Designing a nanobody against a Thermofilum DUF3211 protein

The target is a DUF3211 domain-containing protein from Thermofilum sp.

Target sequence: MQNFRLANPEALVDIYRRVAQEAAPAKNVSRGGADLRKLDEAGSNLELVITYVYKPGRFAKEKTVVAVVPVKRAENGVFVGEVGATVIRVLSMKKGNLEEEWSGSLEEAKAQLPEVVGAFEADMEALTKTLSKRS

Starting nanobody, numbered sequentially: QVQLVQSGGGLVQAGGSLRLSCAASVRIFSLLDIGWYRQAPGKQRELVADITSDGSTTYADSGKGRFTISRDNAKNTVYLQMNRLKPEDTAVYYCHARPPFNPNLYAWGQGTQVTVSS

Predicted starting complex, target first:
Amino acid sequence: MQNFRLANPEALVDIYRRVAQEAAPAKNVSRGGADLRKLDEAGSNLELVITYVYKPGRFAKEKTVVAVVPVKRAENGVFVGEVGATVIRVLSMKKGNLEEEWSGSLEEAKAQLPEVVGAFEADMEALTKTLSKRS
Amino acid sequence: QVQLVQSGGGLVQAGGSLRLSCAASVRIFSLLDIGWYRQAPGKQRELVADITSDGSTTYADSGKGRFTISRDNAKNTVYLQMNRLKPEDTAVYYCHARPPFNPNLYAWGQGTQVTVSS
């Protein structure tokens, strides 16, 4: 999975939303949205946060799956999205309260959540291709 | 399990100020949208102020101009600064956390009483 690069990270969510509209995910996966988070005041460490809604089976409860992609400023000032360093988090309700049911690397998530990871990888491939054309 | 621990509150005279705190004991704090709600006796719980994970804020009309919500991701804490308090602000205040883009997932703090005497 290749990294993506861009000069202006403020455009990232809008670009993601456009590329994500081009393909439907698996029937049991839908997209919940995307956001860009600033982790430090300098704005050098960001996260692209993508939410999926996943229903693994007819009688299984719905899960919220959050993909957190690190986006860091490199020495040359360009921001690099480190797709391979994505953390996948699965959130649910337990006893009337929010719980982090599972978390892991993108590789670990491939075994646990194949349809969601497939949707995420397709989204990242489209994003990377689009950003390569713009740079 | 997400735990939201509230502090602050108490009794204050009209015109006074209070600062409420809501601390989350979770690694996902930076991903959470956090808000303050209040409930007076016999009334429904209502939004007071909300701050998204990216720092965008929303205020209900009842506290607009008097209340300020803020967050400190290093301390995993959200604050509600309440100035020029009125007896009508008397209520139990609750913090509420939710992950992005899913209203069916949430956590509530334990509540803290704010009483504003005339």
């Amino acid at each position: 999975m290749q990294n993506f690069r861009l000069a202006n990270p403020e455009a990232l969510v809008d670009i993601y939303r456009r590329v994500a509209q081009e393909a439907a995910p698996a029937k049991n996966v839908s997209r919940g949205g995307a956001d860009l988070r600033k982790l430090d005041e300098a704005g050098s460490n960001l996260e692209l946060v993508i939410t999926y809604v996943y229903k693994p089976g007819r009688f299984a409860k719905e899960k919220t799956v959050v993909a957190v992609v690190p986006v860091k400023r490199a020495e040359n000032g360009v921001f690099v999205g480190e797709v391979g360093a994505t953390v996948i988090r699965v959130l649910s309700m337990k006893k009337g309260n929010l719980e982090e049911e599972w978390s892991g690397s993108l590789e670990e998530a491939k075994a646990q959540l194949p349809e969601v990871v497939g949707a995420f990888e397709a989204d990242m491939e489209a994003l990377t291709k689009t950003l390569s054309k713009r740079s | 399990q997400v735990q939201l621990v509230q502090s602050g509150g108490g009794l204050v005279q009209a015109g006074g100020s209070l600062r409420l705190s809501c601390a989350a004991s979770v690694r996902i704090f930076s991903l959470l949208d956090i808000g303050w709600y209040r409930q007076a006796p016999g009334k429904q719980r209502e939004l007071v102020a909300d701050i998204t994970s990216d720092g965008s804020t929303t205020y209900a009309d009842s506290g607009k101009g008097r209340f300020t919500i803020s967050r400190d991701n290093a301390k995993n804490t959200v604050y509600l600064q309440m100035n020029r308090l009125k007896p009508e602000d008397t209520a139990v205040y609750y913090c509420h956390a939710r992950p992005p883009f899913n209203p069916n997932l949430y956590a509530w703090g334990q509540g803290t009483q704010v009483t504003v005497s005339s």

Every structure and outcome here is a computer prediction, untested in the laboratory.

The first mutant carries N102F in the nanobody's CDR3, where N102 hydrogen-bonds to target T64. It scores below the starting design, which remains the baseline. F102 lies against target G32, T51, V53 and T64, while binder F101 loses touch with target T51. The added bulk probably does not repay the lost hydrogen bond and the disturbed neighbor.

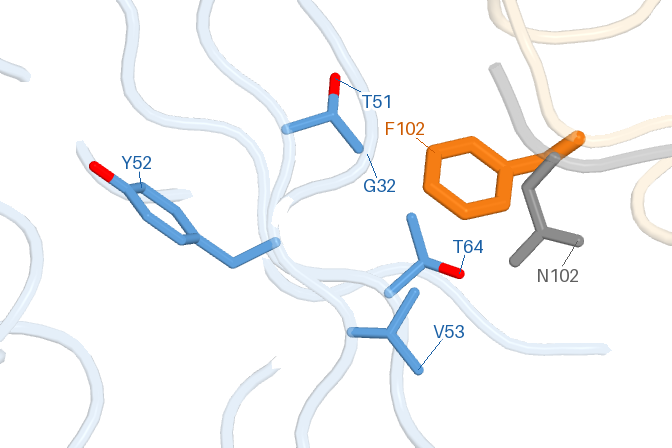
N102F, with the old side chain in gray, the new one in orange, and target G32, T51, V53 and T64 in blue. Here and below, any dashes link polar atoms that lie close in one sampled model; the description keeps to bonds found in a majority of the models.

Y106G changes a CDR3 tyrosine that rests on target M93 and shares a backbone hydrogen bond with target L98. The mutant scores far below the baseline, and the model cannot place it reliably. Flexible glycine may fail to hold the backbone in position for pairing.

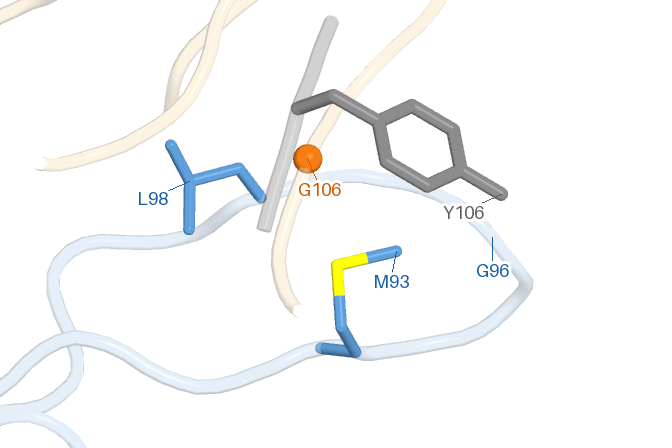
Y106G beside target M93, G96 and L98.

F101H alters a CDR3 ring lying over the target's G32 to D35 strand and T51. This mutant scores above the baseline and replaces it. H101 keeps most of the packing and adds hydrogen bonds to target D35 and the G32 backbone. A polar ring seems to suit a site where glycines expose the backbone near an acid.

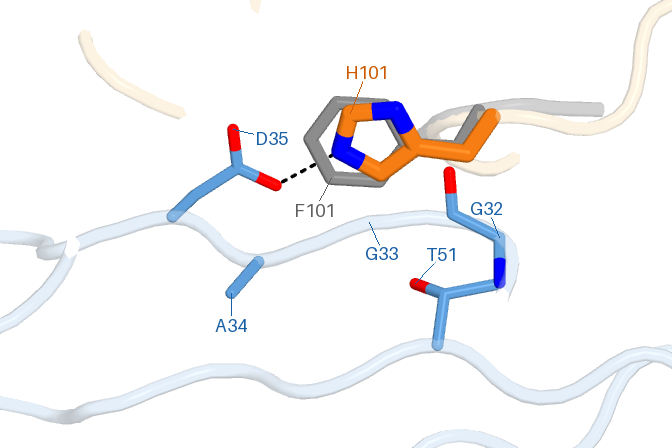
F101H with target G32 through D35 and T51.

In CDR3, A107 only grazes target N97 and L98. The A107L mutant is less likely to bind, by the model. Leucine presses on both residues, but binder V2 loses its backbone hydrogen bonds to them, suggesting that the larger side chain pushes the nanobody's N-terminus aside.

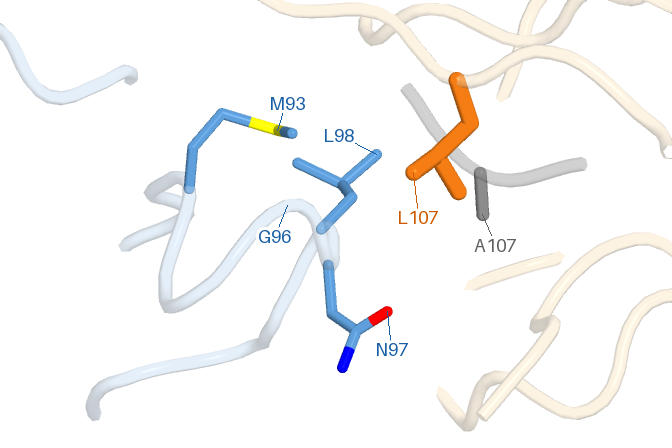
A107L near target M93, N97 and L98.

P99N replaces a CDR3 proline seated against target T64, L91 and L98. It scores far below the baseline, with no dependable pose. Proline probably both shapes the loop and offers a nonpolar surface to the two leucines.

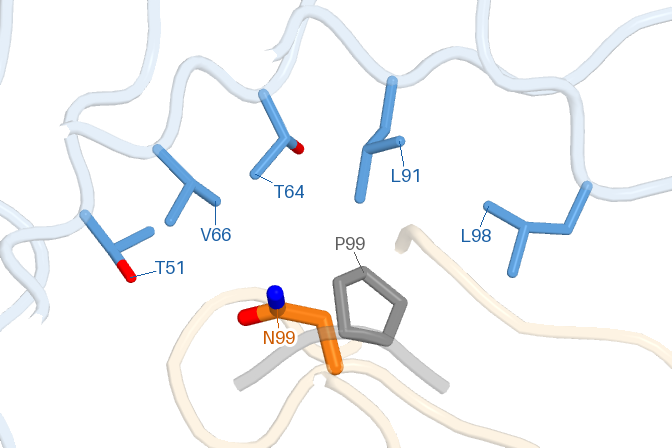
P99N among target T64, L91 and L98.

The swap I28H falls in CDR1, where isoleucine contacts target L91 and E100. By the model, binding becomes far less likely, and no convincing complex emerges. A polar ring may be a poor partner for target L91.

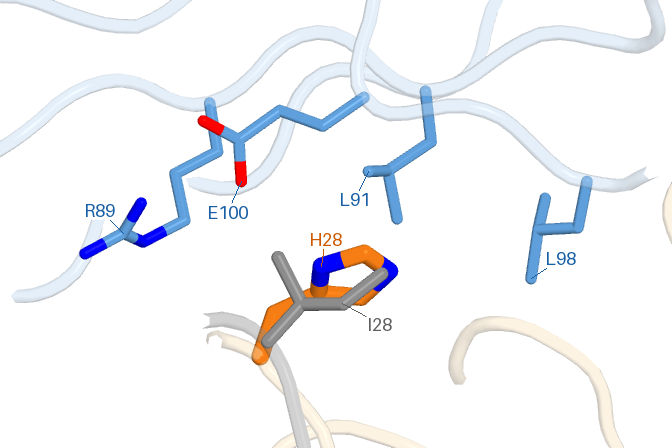
I28H with target R89, L91, L98 and E100.

N102V exchanges the CDR3 asparagine that hydrogen-bonds to target T64. The mutant scores below the baseline. Valine touches T64 without bonding to it, and binder H101 loses its bond to target G32 and its contact with T51. Together with N102F, this suggests that the position needs a polar group.

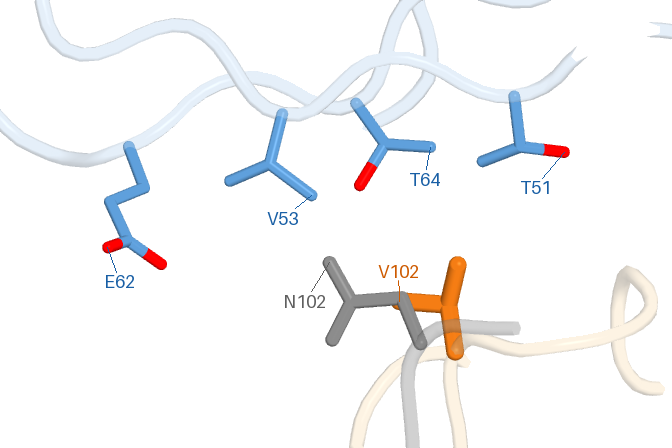
N102V beside target T51, V53, E62 and T64.

H101S changes the CDR3 histidine that covers target G32, G33, D35 and T51 and bonds to G32 and D35. It scores far below the baseline and has no reliable placement. Since phenylalanine and histidine both serve here, serine is probably too small to cover the strand.

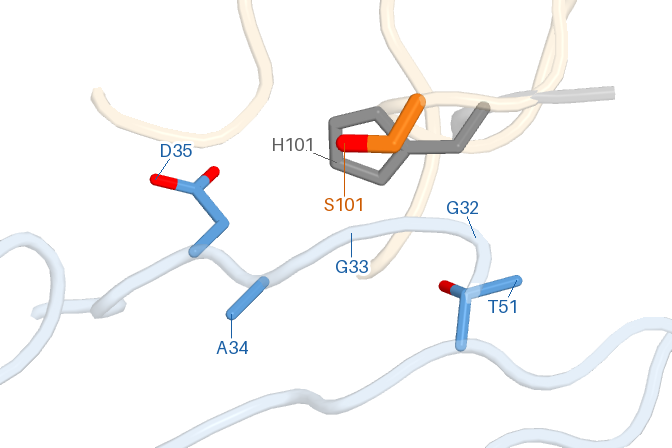
H101S with target G32 through D35 and T51.

In CDR1, R27 forms a salt bridge with target E100 but also sits near the positive target R89. The R27H mutant scores above the baseline and is carried forward. H27 only brushes R89, and binder N102 gains a hydrogen bond to target E62. Relief from charge repulsion may outweigh the lost salt bridge.

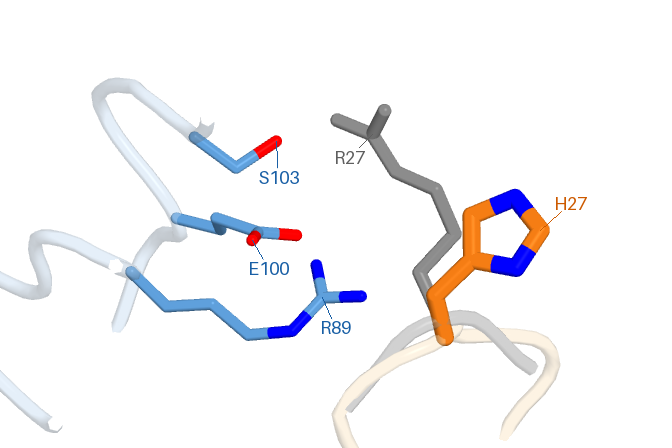
R27H near target R89, E100 and S103.

D54F replaces a CDR2 aspartate lying close to another acid, target D35. The mutant scores about level with the baseline and is not kept. F54 rests on D35, but trading like charges for this contact apparently gains little.

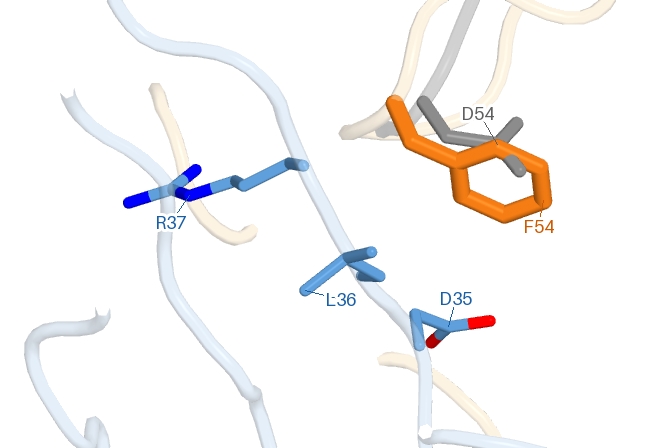
D54F beside target D35, L36 and R37.

P99N is now made with H27 present, the proline still meeting target T64, L91 and L98. The model finds this mutant far less likely to bind. N99 scarcely reaches the target, binder I28 leaves target L91, and binder N102 loses its bond to target E62. The disruption thus appears to spread beyond the swapped residue.

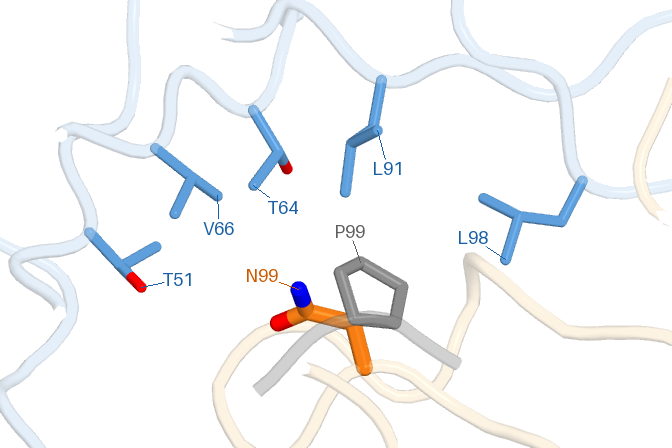
P99N with target T51, T64, V66, L91 and L98.

S53L alters a CDR2 serine in faint contact with target R37. The mutant scores above the baseline and takes its place. Leucine lies against target D35 and R37, probably reaching the carbon portions of these charged side chains better than serine can.

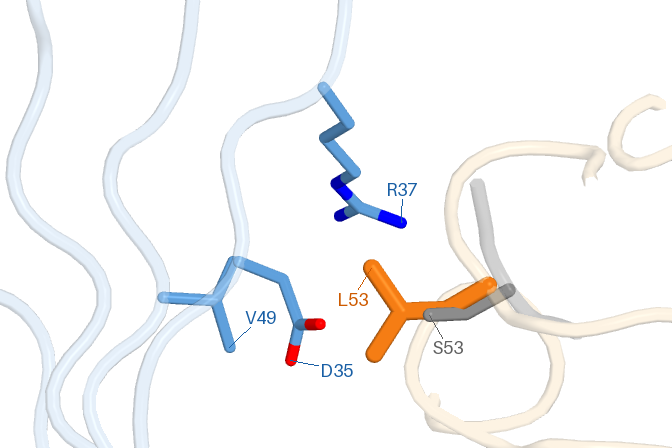
S53L near target D35, R37 and V49.

L31R changes a CDR1 leucine resting on target V49 and V68. Predicted binding becomes far less likely, and the pose is uncertain. The swap presumably forces a charge onto a nonpolar patch flanked by target R37 and R89.

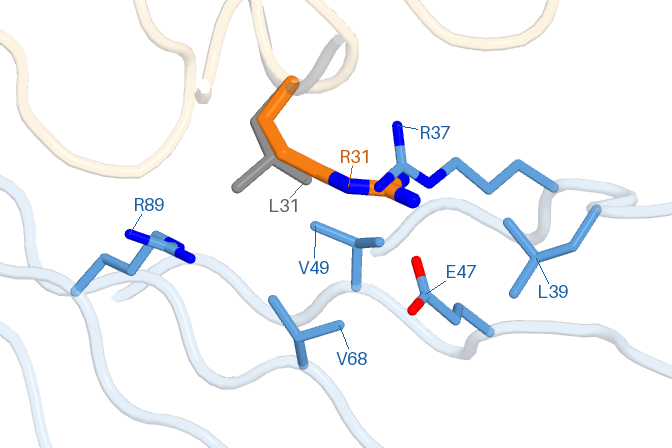
L31R laid onto the earlier design's pose, with target R37, V49, V68 and R89.

Y106H swaps the CDR3 ring that touches target M93 at a position paired with the backbone of target L98. It scores roughly even with the baseline, so tyrosine stays. The backbone bond survives while the M93 contact goes. Set beside Y106G, this suggests that supporting the backbone matters more than touching M93.

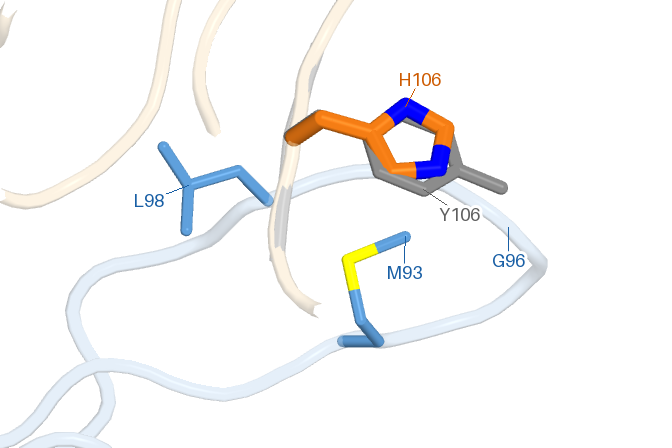
Y106H beside target M93, G96 and L98.

D54N puts an amide in place of the CDR2 acid near target D35. By the model, binding is about as likely as before, and the baseline stands. N54 contacts target R37 as binder L53 loses that contact. As with D54F, removing the charge seems to matter little.

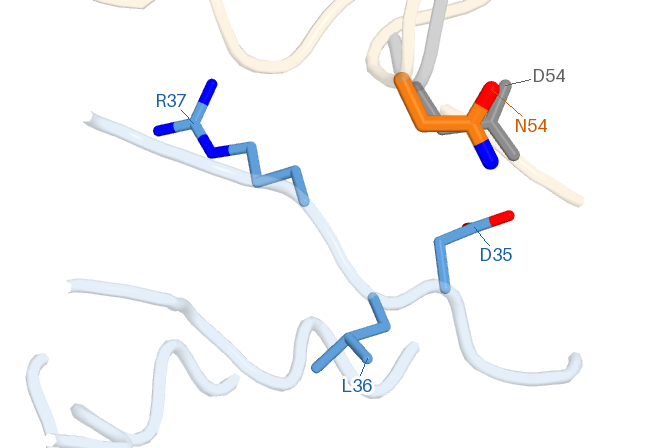
D54N with target D35, L36 and R37.

With L53 also present, P99N replaces the proline lying against target T64, L91 and L98. It scores far below the baseline. N99 makes only glancing contacts, and although binder H101 gains bonds to the target backbone, binder L53 parts from target D35 and binder N104 from target E62. The same result on three backgrounds points to a role for proline itself.

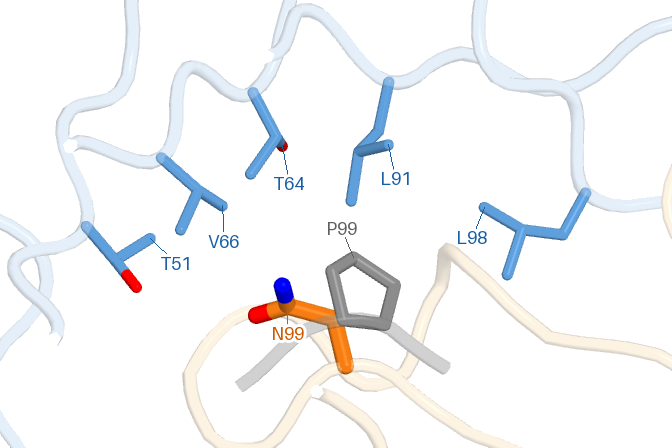
P99N among target T51, T64, V66, L91 and L98.

L105I reshapes a CDR3 side chain touching target L91, S92, M93 and L98. The mutant scores on a par with the baseline and is not adopted. Isoleucine gives up target L91 but reaches K63 and T64, so this site appears to accept either nonpolar shape.

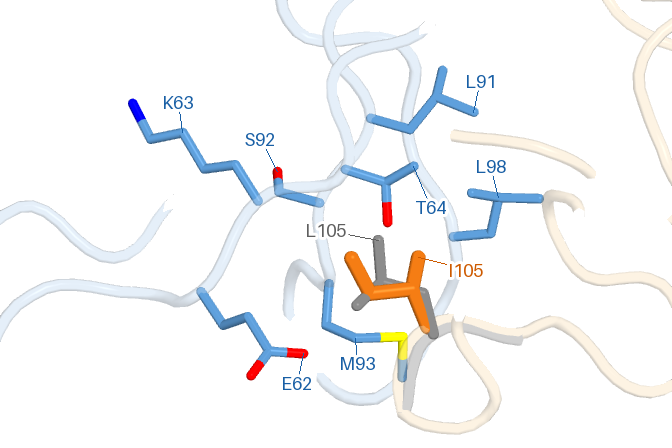
L105I with target K63, T64, L91, S92, M93 and L98.

The best design combines R27H, S53L and F101H. It scores far above the starting nanobody, and its interface is predicted with confidence.

Final sequence: QVQLVQSGGGLVQAGGSLRLSCAASVHIFSLLDIGWYRQAPGKQRELVADITLDGSTTYADSGKGRFTISRDNAKNTVYLQMNRLKPEDTAVYYCHARPPHNPNLYAWGQGTQVTVSS

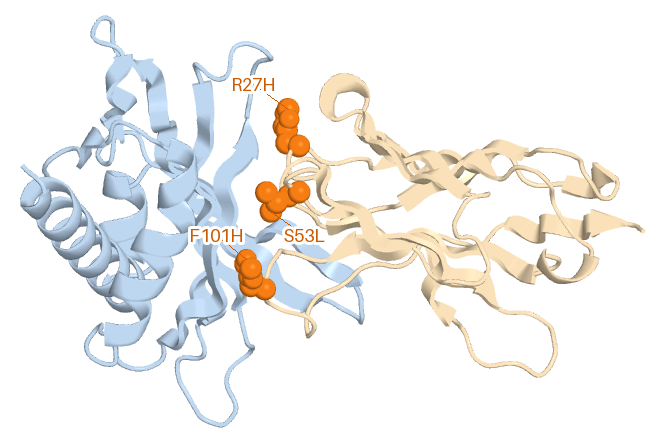
The final complex, with the target in pale blue, the nanobody in pale orange, and the side chains changed by R27H, S53L and F101H as orange spheres.

The predictions favor a binder that covers the nonpolar parts of the target's strands. Binder I28, P99 and L105 gather around target L91, with the latter two also meeting L98, while binder L31 covers target V49 and V68. Proline is favored at 99, and either leucine or isoleucine serves at 105. Binder V2 and Y106 pair with the backbone of target L98, an arrangement that seems best supported by a ring at 106 and a small residue at 107.

Around this core, the model prefers histidine at 101 against target G32 to D35, asparagine at 102 for bonds to target E62 and T64, leucine at 53 across target D35 and R37, and histidine over arginine at 27 near target R89. Binder position 54 tolerates both alternatives tried. The swaps to avoid, by these predictions, put polar or charged side chains at 28, 31 or 99, nonpolar ones at 102, very small residues at 101 or 106, or bulk at 107.